Editing an antibody Fv against a DUF465 domain-containing protein

The target is a DUF465 domain-containing protein from Polyangiaceae.

Target sequence: MKQQVVSRALEAMAPQERLNLAEARHRECEARLRELGRRTYMTPAEQVEAADLKKKKLLAKDEITSLRRNLT

Starting Fv: VH: QVQLVQSGAEVKKPGASVKVSCKASGYPFTELYIHWVRQAPGQGLEWMGWIKPEDGETNYTQMFQGRVTMTRDTSISTAYMEVSRLRSDDTAVYYCARGLGPLGLVATLDVWGKGTTVTVSS VL: QSALTQPPSASGSPGQSVTISCTGTSSDIGGYDYVSWYQQHPGKAPKLMIYEVSRRESGVPDRFSGSKSGNTASLTVSGLQAEDEADYYCSSRAGNPRLVFGGGTKLTVL

Backbone model:
Amino acid sequence: MKQQVVSRALEAMAPQERLNLAEARHRECEARLRELGRRTYMTPAEQVEAADLKKKKLLAKDEITSLRRNLT
Amino acid sequence: QVQLVQSGAEVKKPGASVKVSCKASGYPFTELYIHWVRQAPGQGLEWMGWIKPEDGETNYTQMFQGRVTMTRDTSISTAYMEVSRLRSDDTAVYYCARGLGPLGLVATLDVWGKGTTVTVSS
Amino acid sequence: QSALTQPPSASGSPGQSVTISCTGTSSDIGGYDYVSWYQQHPGKAPKLMIYEVSRRESGVPDRFSGSKSGNTASLTVSGLQAEDEADYYCSSRAGNPRLVFGGGTKLTVL
Repeated sequence: MKQQVVSRALEAMAPQERLNLAEARHRECEARLRELGRRTYMTPAEQVEAADLKKKKLLAKDEITSLRRNLT
Repeated sequence: QVQLVQSGAEVKKPGASVKVSCKASGYPFTELYIHWVRQAPGQGLEWMGWIKPEDGETNYTQMFQGRVTMTRDTSISTAYMEVSRLRSDDTAVYYCARGLGPLGLVATLDVWGKGTTVTVSS
Repeated sequence: QSALTQPPSASGSPGQSVTISCTGTSSDIGGYDYVSWYQQHPGKAPKLMIYEVSRRESGVPDRFSGSKSGNTASLTVSGLQAEDEADYYCSSRAGNPRLVFGGGTKLTVL
């Protein structure tokens, strides 16, 4: 149910809008990682956040690559 | 095709409450924040706060702390904003807008509802 | 009472360029690269024009450009056309995750 509802919402999005959203995710992850990287050290909570952001950044990059291929 | 459809105009007396709805379509509702912005007649845009639809977390500007409540119903992709103890200076157009950036760090409102006029008069 | 300062008005003749400023602090414009510009025609909702300082939203003509230096962001509208007559608002990230608006600028095309 939940996954099918999410899939229909994604299918309803224009392909260029999906790409723009994925690019925004990637840039936001990069920006936050740079902010965390300016610290002398990260707290345990910030270390968890950084790891999660790196994963989300990678997933966003994979989505961008896939969407660009399909749009050409 | 991304749309935010808001509920209709409201006329209220001072001391009452108003609840405005904002139905999202064309994207996964839980993946992006919904912001609320108001604009009094002849005035500028005033940020009220946001809700994270995934878990219901909210953040309100200090001016509205204690008087505003933002909620959502993910089963119908709808966000709500309620202002209590209305005053005449709460007369404004209330907009919902989608925040670009799924982490909520950006202040970019890429899709806007058409606005809901709330008039507070005695 | 806005957190960001914009001139209340700006004007130019058709075909000319106008630059609208938006001044904040190191806690918003100076601290983040998340400045946006919105166009609002009378009776309409605001429309996103520029985001992340200088990125144009889809469908926005390239005669709209954004930049920043220090605590001041700028929107430049070149090749002014009659339809550019509108109110323009800047906004900025102001923490995690808060948003602030400028007071707005009424652009008149003479």

Every structure here, and every gain, loss or lack of change, is a computed estimate rather than a measurement.

Trial 1 makes three edits to the starting design, our first reference: heavy p.Leu100Val, heavy p.Gly104Leu and light p.Arg93Ser (numbered sequentially along each chain). In CDR-H3, heavy Leu100 rests against target Ala24 and the Gly104 backbone hydrogen-bonds to target Glu28, while light Arg93 forms a salt bridge with target Glu35. The predicted effect is strongly negative. The variant cannot be placed reliably on the target, and with three contact positions altered together, no single edit can be blamed.

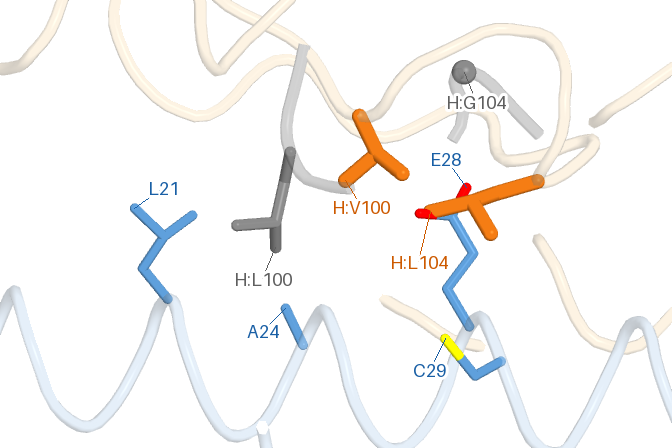
Heavy p.Gly104Leu and p.Leu100Val laid onto the reference pose, with old side chains gray, new ones orange, and target Leu21, Ala24, Glu28 and Cys29 blue. Dashes in these pictures mark polar contacts in a single prediction; the description keeps to bonds found in a majority of the models.

Trial 2 is heavy p.Glu31Leu in CDR-H1, where the glutamate makes a salt bridge with target Arg25. This variant is expected to be a stronger binder and becomes the reference. The leucine lies against target Leu21, and light Tyr32 picks up a contact with target Glu35. Hydrophobic contact may be worth more here than the ion pair, whose charges are costly to strip of water.

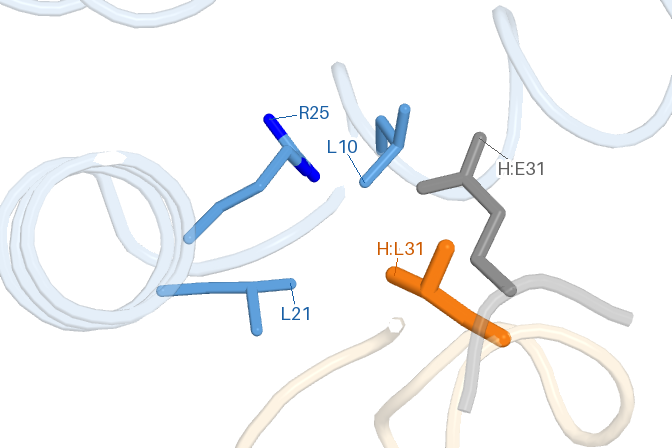
Heavy p.Glu31Leu with target Leu10, Leu21 and Arg25.

Trial 3, heavy p.Gly104Asn, puts a small polar side chain on the glycine whose backbone bonds to target Glu28. The predicted effect is negative. Asparagine keeps that hydrogen bond, so the contacts do not explain the drop. The loop may need glycine's small size or backbone freedom.

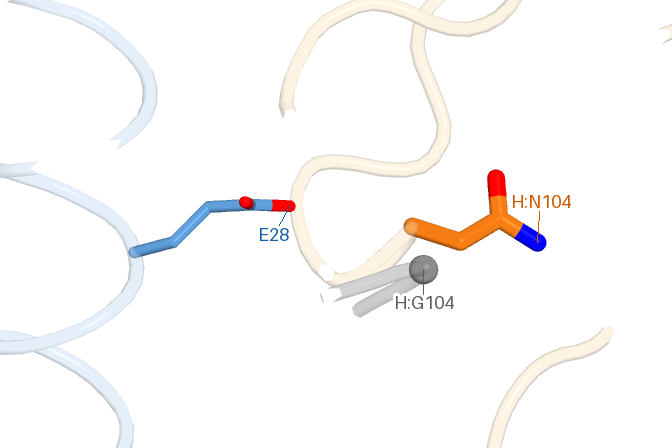
Heavy p.Gly104Asn with target Glu28.

Trial 4 replaces the same glycine through heavy p.Gly104Lys, bringing a positive charge near its acidic partner, target Glu28. A weaker binder is expected. The lysine finds no lasting contact, and the backbone bond is gone. As with asparagine, the likely problem is fitting a side chain here, even one of complementary charge.

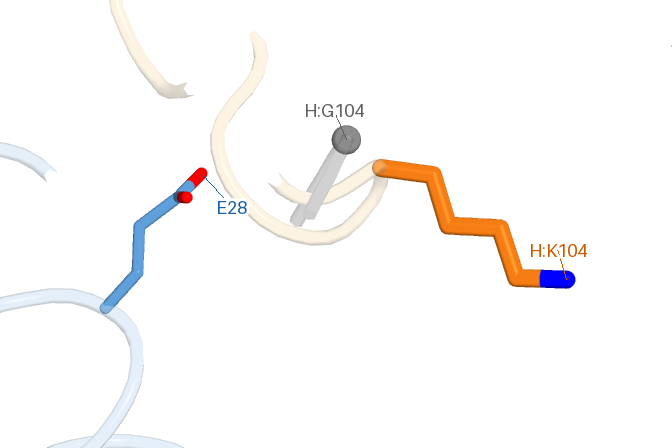
Heavy p.Gly104Lys with target Glu28.

Trial 5 is heavy p.Val106Ser. This CDR-H3 valine both presses against target Glu28 and hydrogen-bonds to it through the backbone. The predicted effect is positive, and the edit is carried into the reference. Serine keeps the bond but gives up the packing, and light Tyr34 eases away from target Ala31. A small polar group is plausibly a better neighbour for a carboxylate than a branched hydrocarbon.

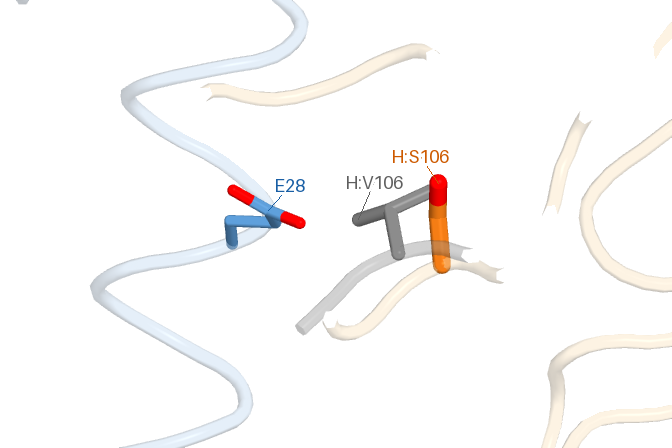
Heavy p.Val106Ser with target Glu28.

Trial 6 combines heavy p.Tyr27Ile, heavy p.Leu32Met and light p.Tyr34Leu. Heavy Tyr27 and Leu32 sit against target Met13 and Leu21 respectively, while light Tyr34 only grazes target Glu28 and Ala31. The variant is expected to be a much weaker binder. No dependable binding arrangement emerges. All three replacements are hydrophobic, which suggests that shape matters too, though their effects cannot be separated.

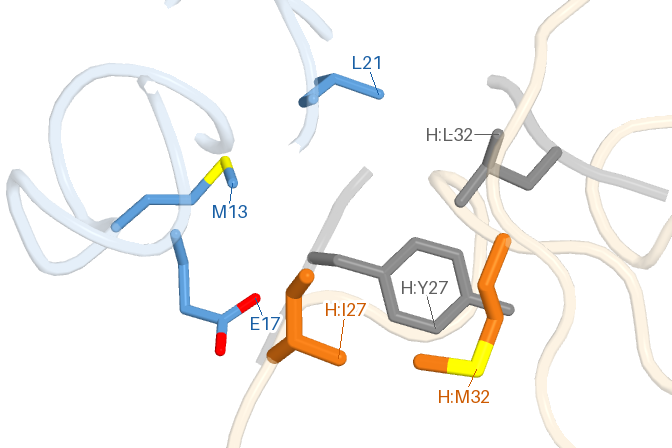
Heavy p.Tyr27Ile and p.Leu32Met with target Met13, Glu17 and Leu21.

Trial 7 edits CDR-H3 with heavy p.Pro102Trp, p.Gly104His and p.Leu105Lys. The proline contacts target Arg25, the glycine and leucine backbones bond to target Glu28, and the leucine also leans on target Glu28 and Arg32. Here the predicted effect is negative. Tryptophan reaches target Arg25 and Lys56, and light Tyr34 regains target Ala31. All three new residues make backbone bonds to target Glu28, but heavy Ser106 loses its own. The new lysine sits close to target Arg32, so charge repulsion is a plausible cost, as is the missing glycine.

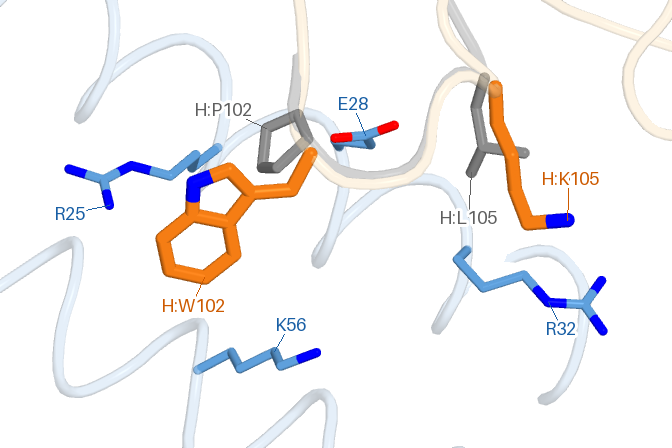
Heavy p.Leu105Lys and p.Pro102Trp with target Arg25, Glu28, Arg32 and Lys56.

Trial 8 takes heavy p.Pro102Trp alone, replacing the proline that rests on target Arg25. The predicted effect is about neutral, so the reference keeps proline. Tryptophan holds the same contact and adds a backbone bond to target Glu28 without evident benefit. This points toward the other two edits as the trouble in trial 7.

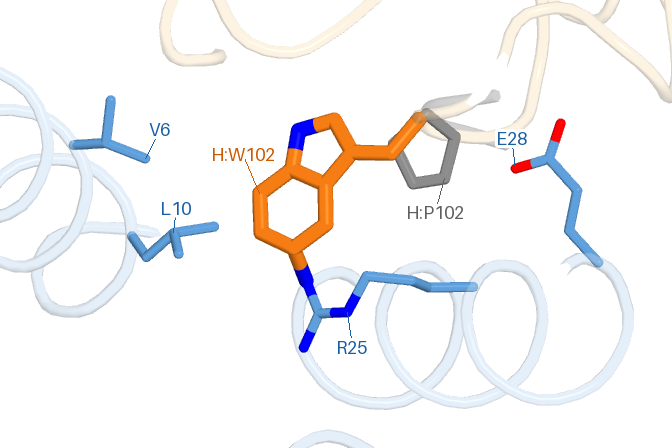
Heavy p.Pro102Trp with target Val6, Leu10, Arg25 and Glu28.

Trial 9 changes CDR-H1 with heavy p.Gly26Phe, p.Pro28Val and p.Leu31Ile. The proline nestles among target Val6, Ala9, Leu10 and Met13. The glycine just brushes target Met13, and in this reference the leucine only skims target Leu10, Leu21 and Arg25. The result is expected to be a weaker binder. Phenylalanine adds no real contact and isoleucine meets target Leu21, but valine retains only target Met13. Heavy Asp110 also no longer sits near the like-charged target Glu17. Reduced coverage of the hydrophobic patch is a likely cost, although the proline edit is not isolated.

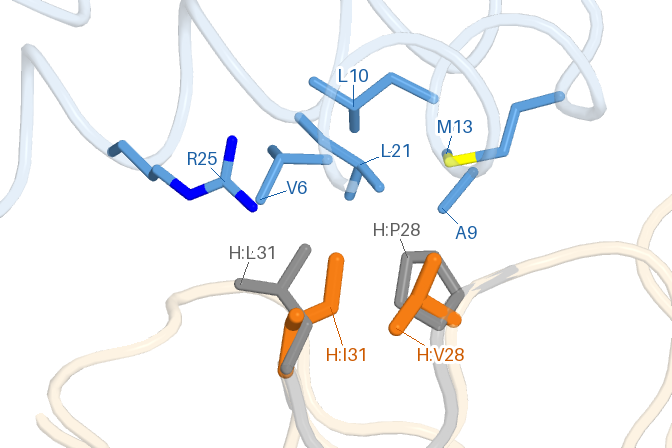
Heavy p.Pro28Val and p.Leu31Ile with target Val6, Ala9, Leu10, Met13, Leu21 and Arg25.

Trial 10 joins heavy p.Gly104Ala and p.Ser106Arg with light p.Glu52Leu. Both original heavy residues make backbone bonds to target Glu28, and light Glu52 in CDR-L2 forms a salt bridge with target Arg27. The predicted effect is sharply negative, and the model settles on no trustworthy complex. Leucine cannot supply the salt bridge, and the larger side chains may crowd CDR-H3; either or both could be responsible.

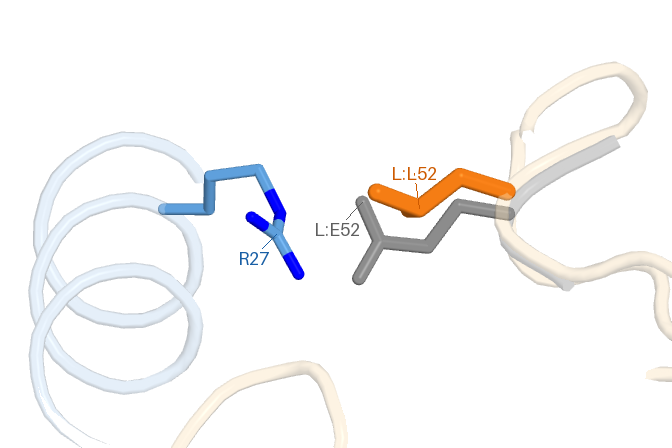
Light p.Glu52Leu laid onto the reference pose, with target Arg27.

Trial 11 is heavy p.Leu32Tyr, at the CDR-H1 leucine that meets target Leu21. A far weaker binder is expected. This edit alone leaves the binding mode unresolved, perhaps because a bulky ring with a polar tip does not fit where two leucines meet.

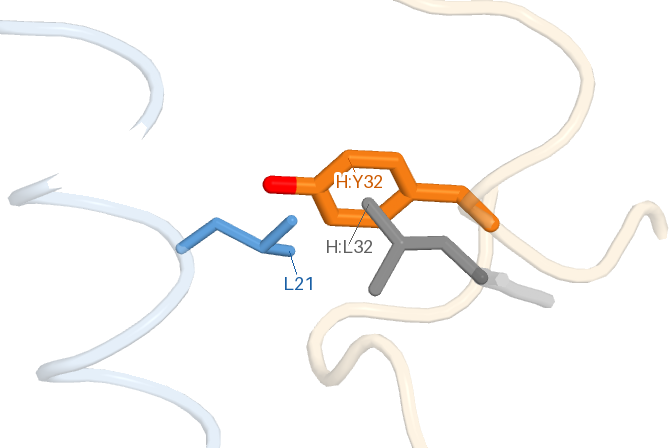
Heavy p.Leu32Tyr with target Leu21.

Trial 12 brings together heavy p.Gly101Asp, heavy p.Pro102Trp and light p.Glu57Gln. The glycine lightly touches target Ala24 and Glu28, the proline rests on target Arg25, and light Glu57 has no consistent partner on the target. The predicted effect is positive, and all three edits enter the reference. Tryptophan again contacts target Arg25 and makes a backbone bond to target Glu28, which the aspartate only grazes; the glutamine stays out of contact. Light Tyr34 regains target Ala31. Meanwhile, target Glu17 loses its contact with heavy Val2 and its salt bridge with heavy Arg98, and heavy Leu103 leaves target Cys29. Since tryptophan alone is neutral, the gain probably involves one or both of its companions, but the contacts do not show how.

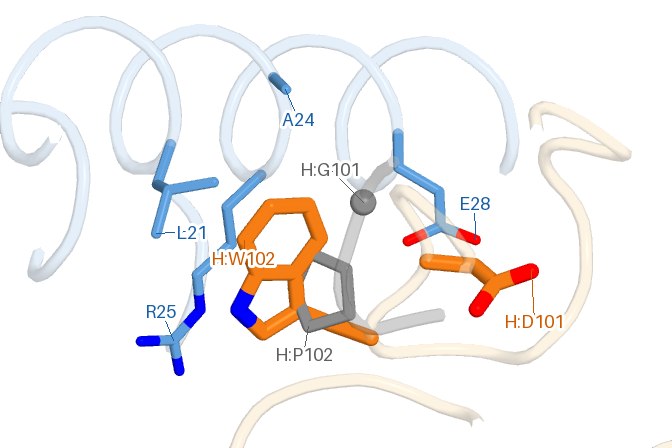
Heavy p.Pro102Trp and p.Gly101Asp with target Leu21, Ala24, Arg25 and Glu28.

Trial 13 makes heavy p.Tyr27Ile, heavy p.Pro28Ile and light p.Arg55Glu. The tyrosine and proline together cover target Val6, Ala9, Leu10 and Met13, while light Arg55 lies against target Arg27 despite their matching charges. This is expected to be a much weaker binder, and no credible docked structure results. The charge reversal looks favourable on paper, so reshaping CDR-H1 is the more natural suspect, but the trial cannot establish that.

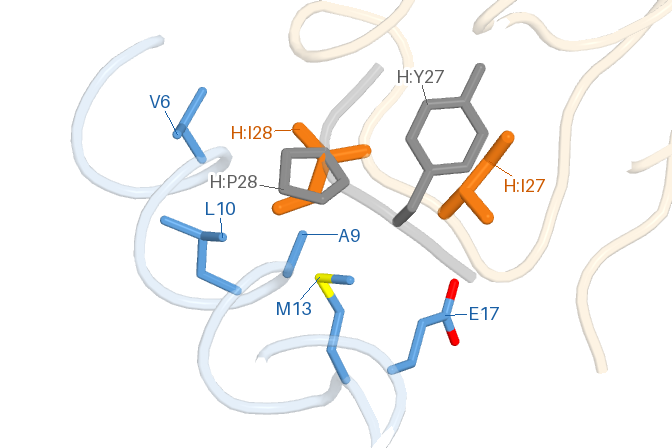
Heavy p.Pro28Ile and p.Tyr27Ile with target Val6, Ala9, Leu10, Met13 and Glu17.

Trial 14, heavy p.Asp101Gln, swaps the aspartate that skims target Glu28 for a longer, uncharged residue. Its predicted effect is negative. Glutamine makes the same faint contact, while heavy Arg98 recovers its salt bridge with target Glu17 and heavy Leu103 returns to target Cys29. The contacts therefore do not account for the loss. Aspartate may help shape the loop, or its charge may suit this arginine-rich stretch of the target.

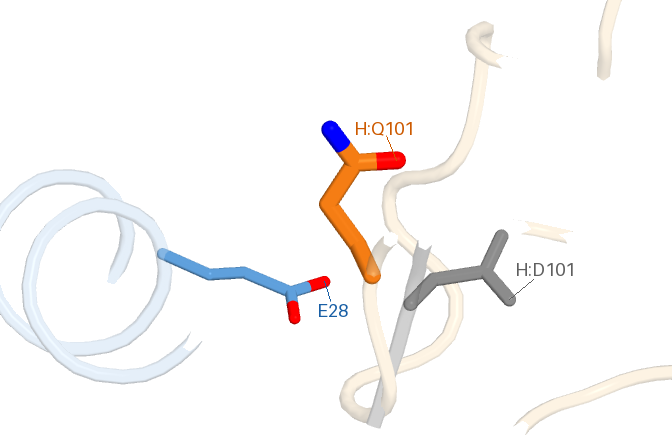
Heavy p.Asp101Gln with target Glu28.

Trial 15 consists of heavy p.Pro28Glu, heavy p.Trp102Glu and light p.Arg55Tyr. The proline covers target Val6, Ala9, Leu10 and Met13, the tryptophan engages target Arg25 and Glu28, and the arginine lies against target Arg27. The predicted effect is negative by a wide margin. Several contacts look attractive: heavy Glu102 keeps the backbone bond and adds a salt bridge to target Arg25, light Tyr55 meets target Arg27 without repulsion, and heavy Arg98 pairs with target Glu17. The glutamate at heavy position 28, however, touches only target Ala9. Putting a charge on that hydrophobic patch may outweigh the rest, though the edits are not tested separately.

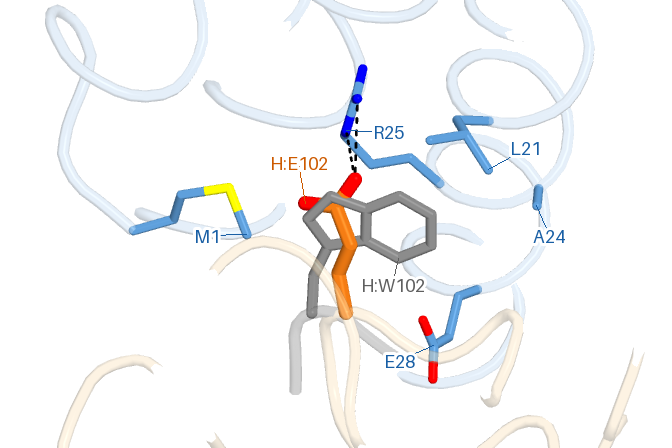
Heavy p.Trp102Glu with target Met1, Leu21, Ala24, Arg25 and Glu28.

Trial 16, heavy p.Tyr33Phe, removes the hydroxyl from a CDR-H1 residue with no persistent target contact. Predicted binding is essentially unchanged, and the edit is not kept. Phenylalanine does not engage the target either, so the hydroxyl appears to matter little.

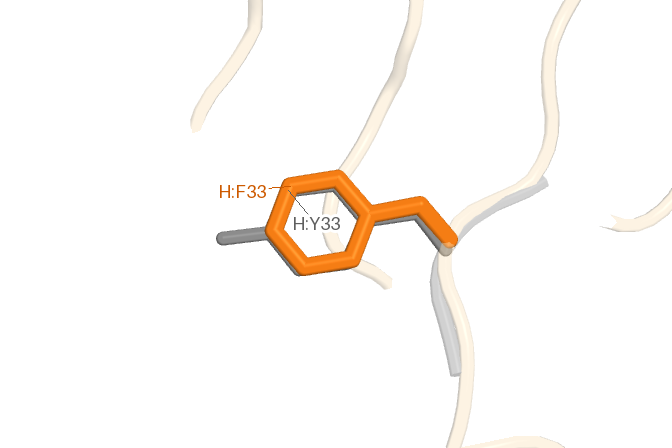
Heavy p.Tyr33Phe, with no target residue close enough to draw.

Trial 17 is light p.Leu99Val, shortening a CDR-L3 side chain that has no regular contact with the target. The predicted effect is roughly neutral, and the reference stands. Valine also stays clear of the target. Heavy Ser106 loses its backbone bond to target Glu28, which suggests that this particular bond is dispensable.

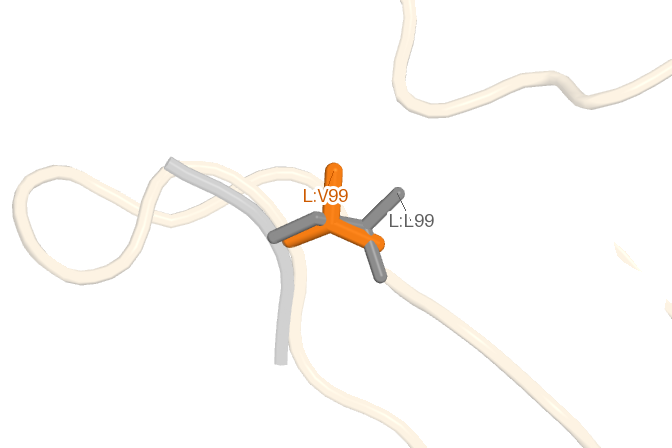
Light p.Leu99Val, with no target residue near enough to show.

Trial 18 is light p.Tyr34His in CDR-L1, where the tyrosine lies against target Ala31. The variant is expected to be neither a stronger nor a weaker binder and is not carried forward. Histidine only brushes that alanine, and heavy Pro28 loses its contact with target Met13. Both contacts seem able to loosen at little cost.

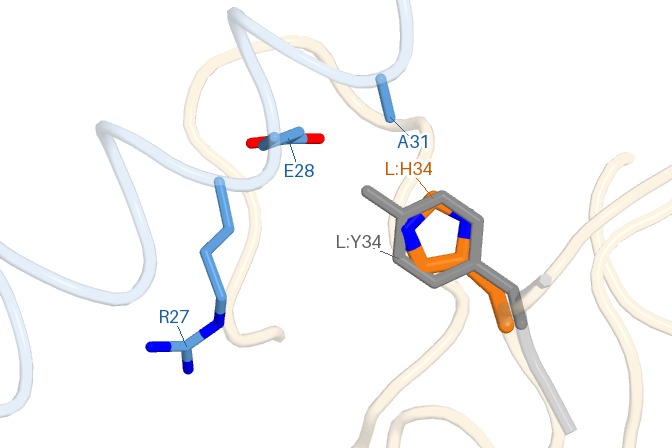
Light p.Tyr34His with target Arg27, Glu28 and Ala31.

The best design overall is the reference from trial 12, which is expected to be a much stronger binder than the start, with a moderately confident predicted interface. It carries heavy p.Glu31Leu, p.Gly101Asp, p.Pro102Trp and p.Val106Ser, plus light p.Glu57Gln.

Final Fv: VH: QVQLVQSGAEVKKPGASVKVSCKASGYPFTLLYIHWVRQAPGQGLEWMGWIKPEDGETNYTQMFQGRVTMTRDTSISTAYMEVSRLRSDDTAVYYCARGLDWLGLSATLDVWGKGTTVTVSS VL: QSALTQPPSASGSPGQSVTISCTGTSSDIGGYDYVSWYQQHPGKAPKLMIYEVSRRQSGVPDRFSGSKSGNTASLTVSGLQAEDEADYYCSSRAGNPRLVFGGGTKLTVL

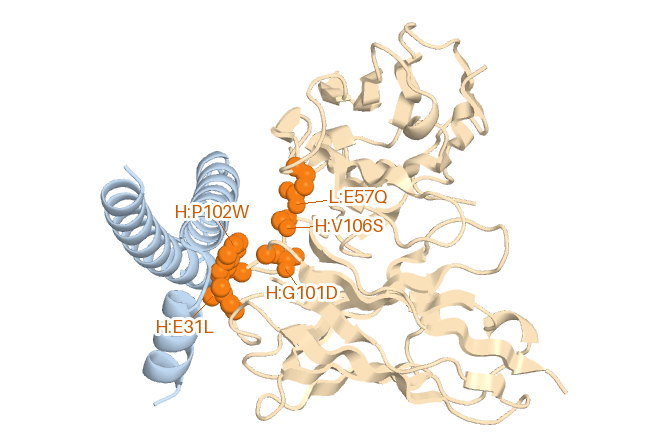
The whole final complex, with the target pale blue, the binder pale orange and side chains that differ from the start as orange spheres.

Against this target, the predictions favor a CDR-H3 that holds target Glu28 through backbone hydrogen bonds, made in the best design by heavy Trp102, Leu103, Leu105 and Ser106. Heavy Leu100, Leu103 and Leu105 add packing against target Ala24, Leu53 and Arg32 respectively. Within this loop, the preferences are glycine at 104, serine over valine at 106 and aspartate over glutamine at 101, while 102 accepts proline or tryptophan.

They also favor a closely fitted, nonpolar CDR-H1: heavy Tyr27 and Pro28 over the patch from target Val6 to Met13, heavy Leu32 against target Leu21, and leucine rather than glutamate at heavy position 31. Light Glu52 and Arg93 supply opposite charges for target Arg27 and Glu35, although these two positions, like heavy 27 and 28, are only ever edited in combinations. The clearest things to avoid are a side chain at heavy 104 and tyrosine at heavy 32. Replacing heavy Pro28 or placing a positive charge at heavy 105 also looks risky, and an extra salt bridge is no guarantee of stronger predicted binding.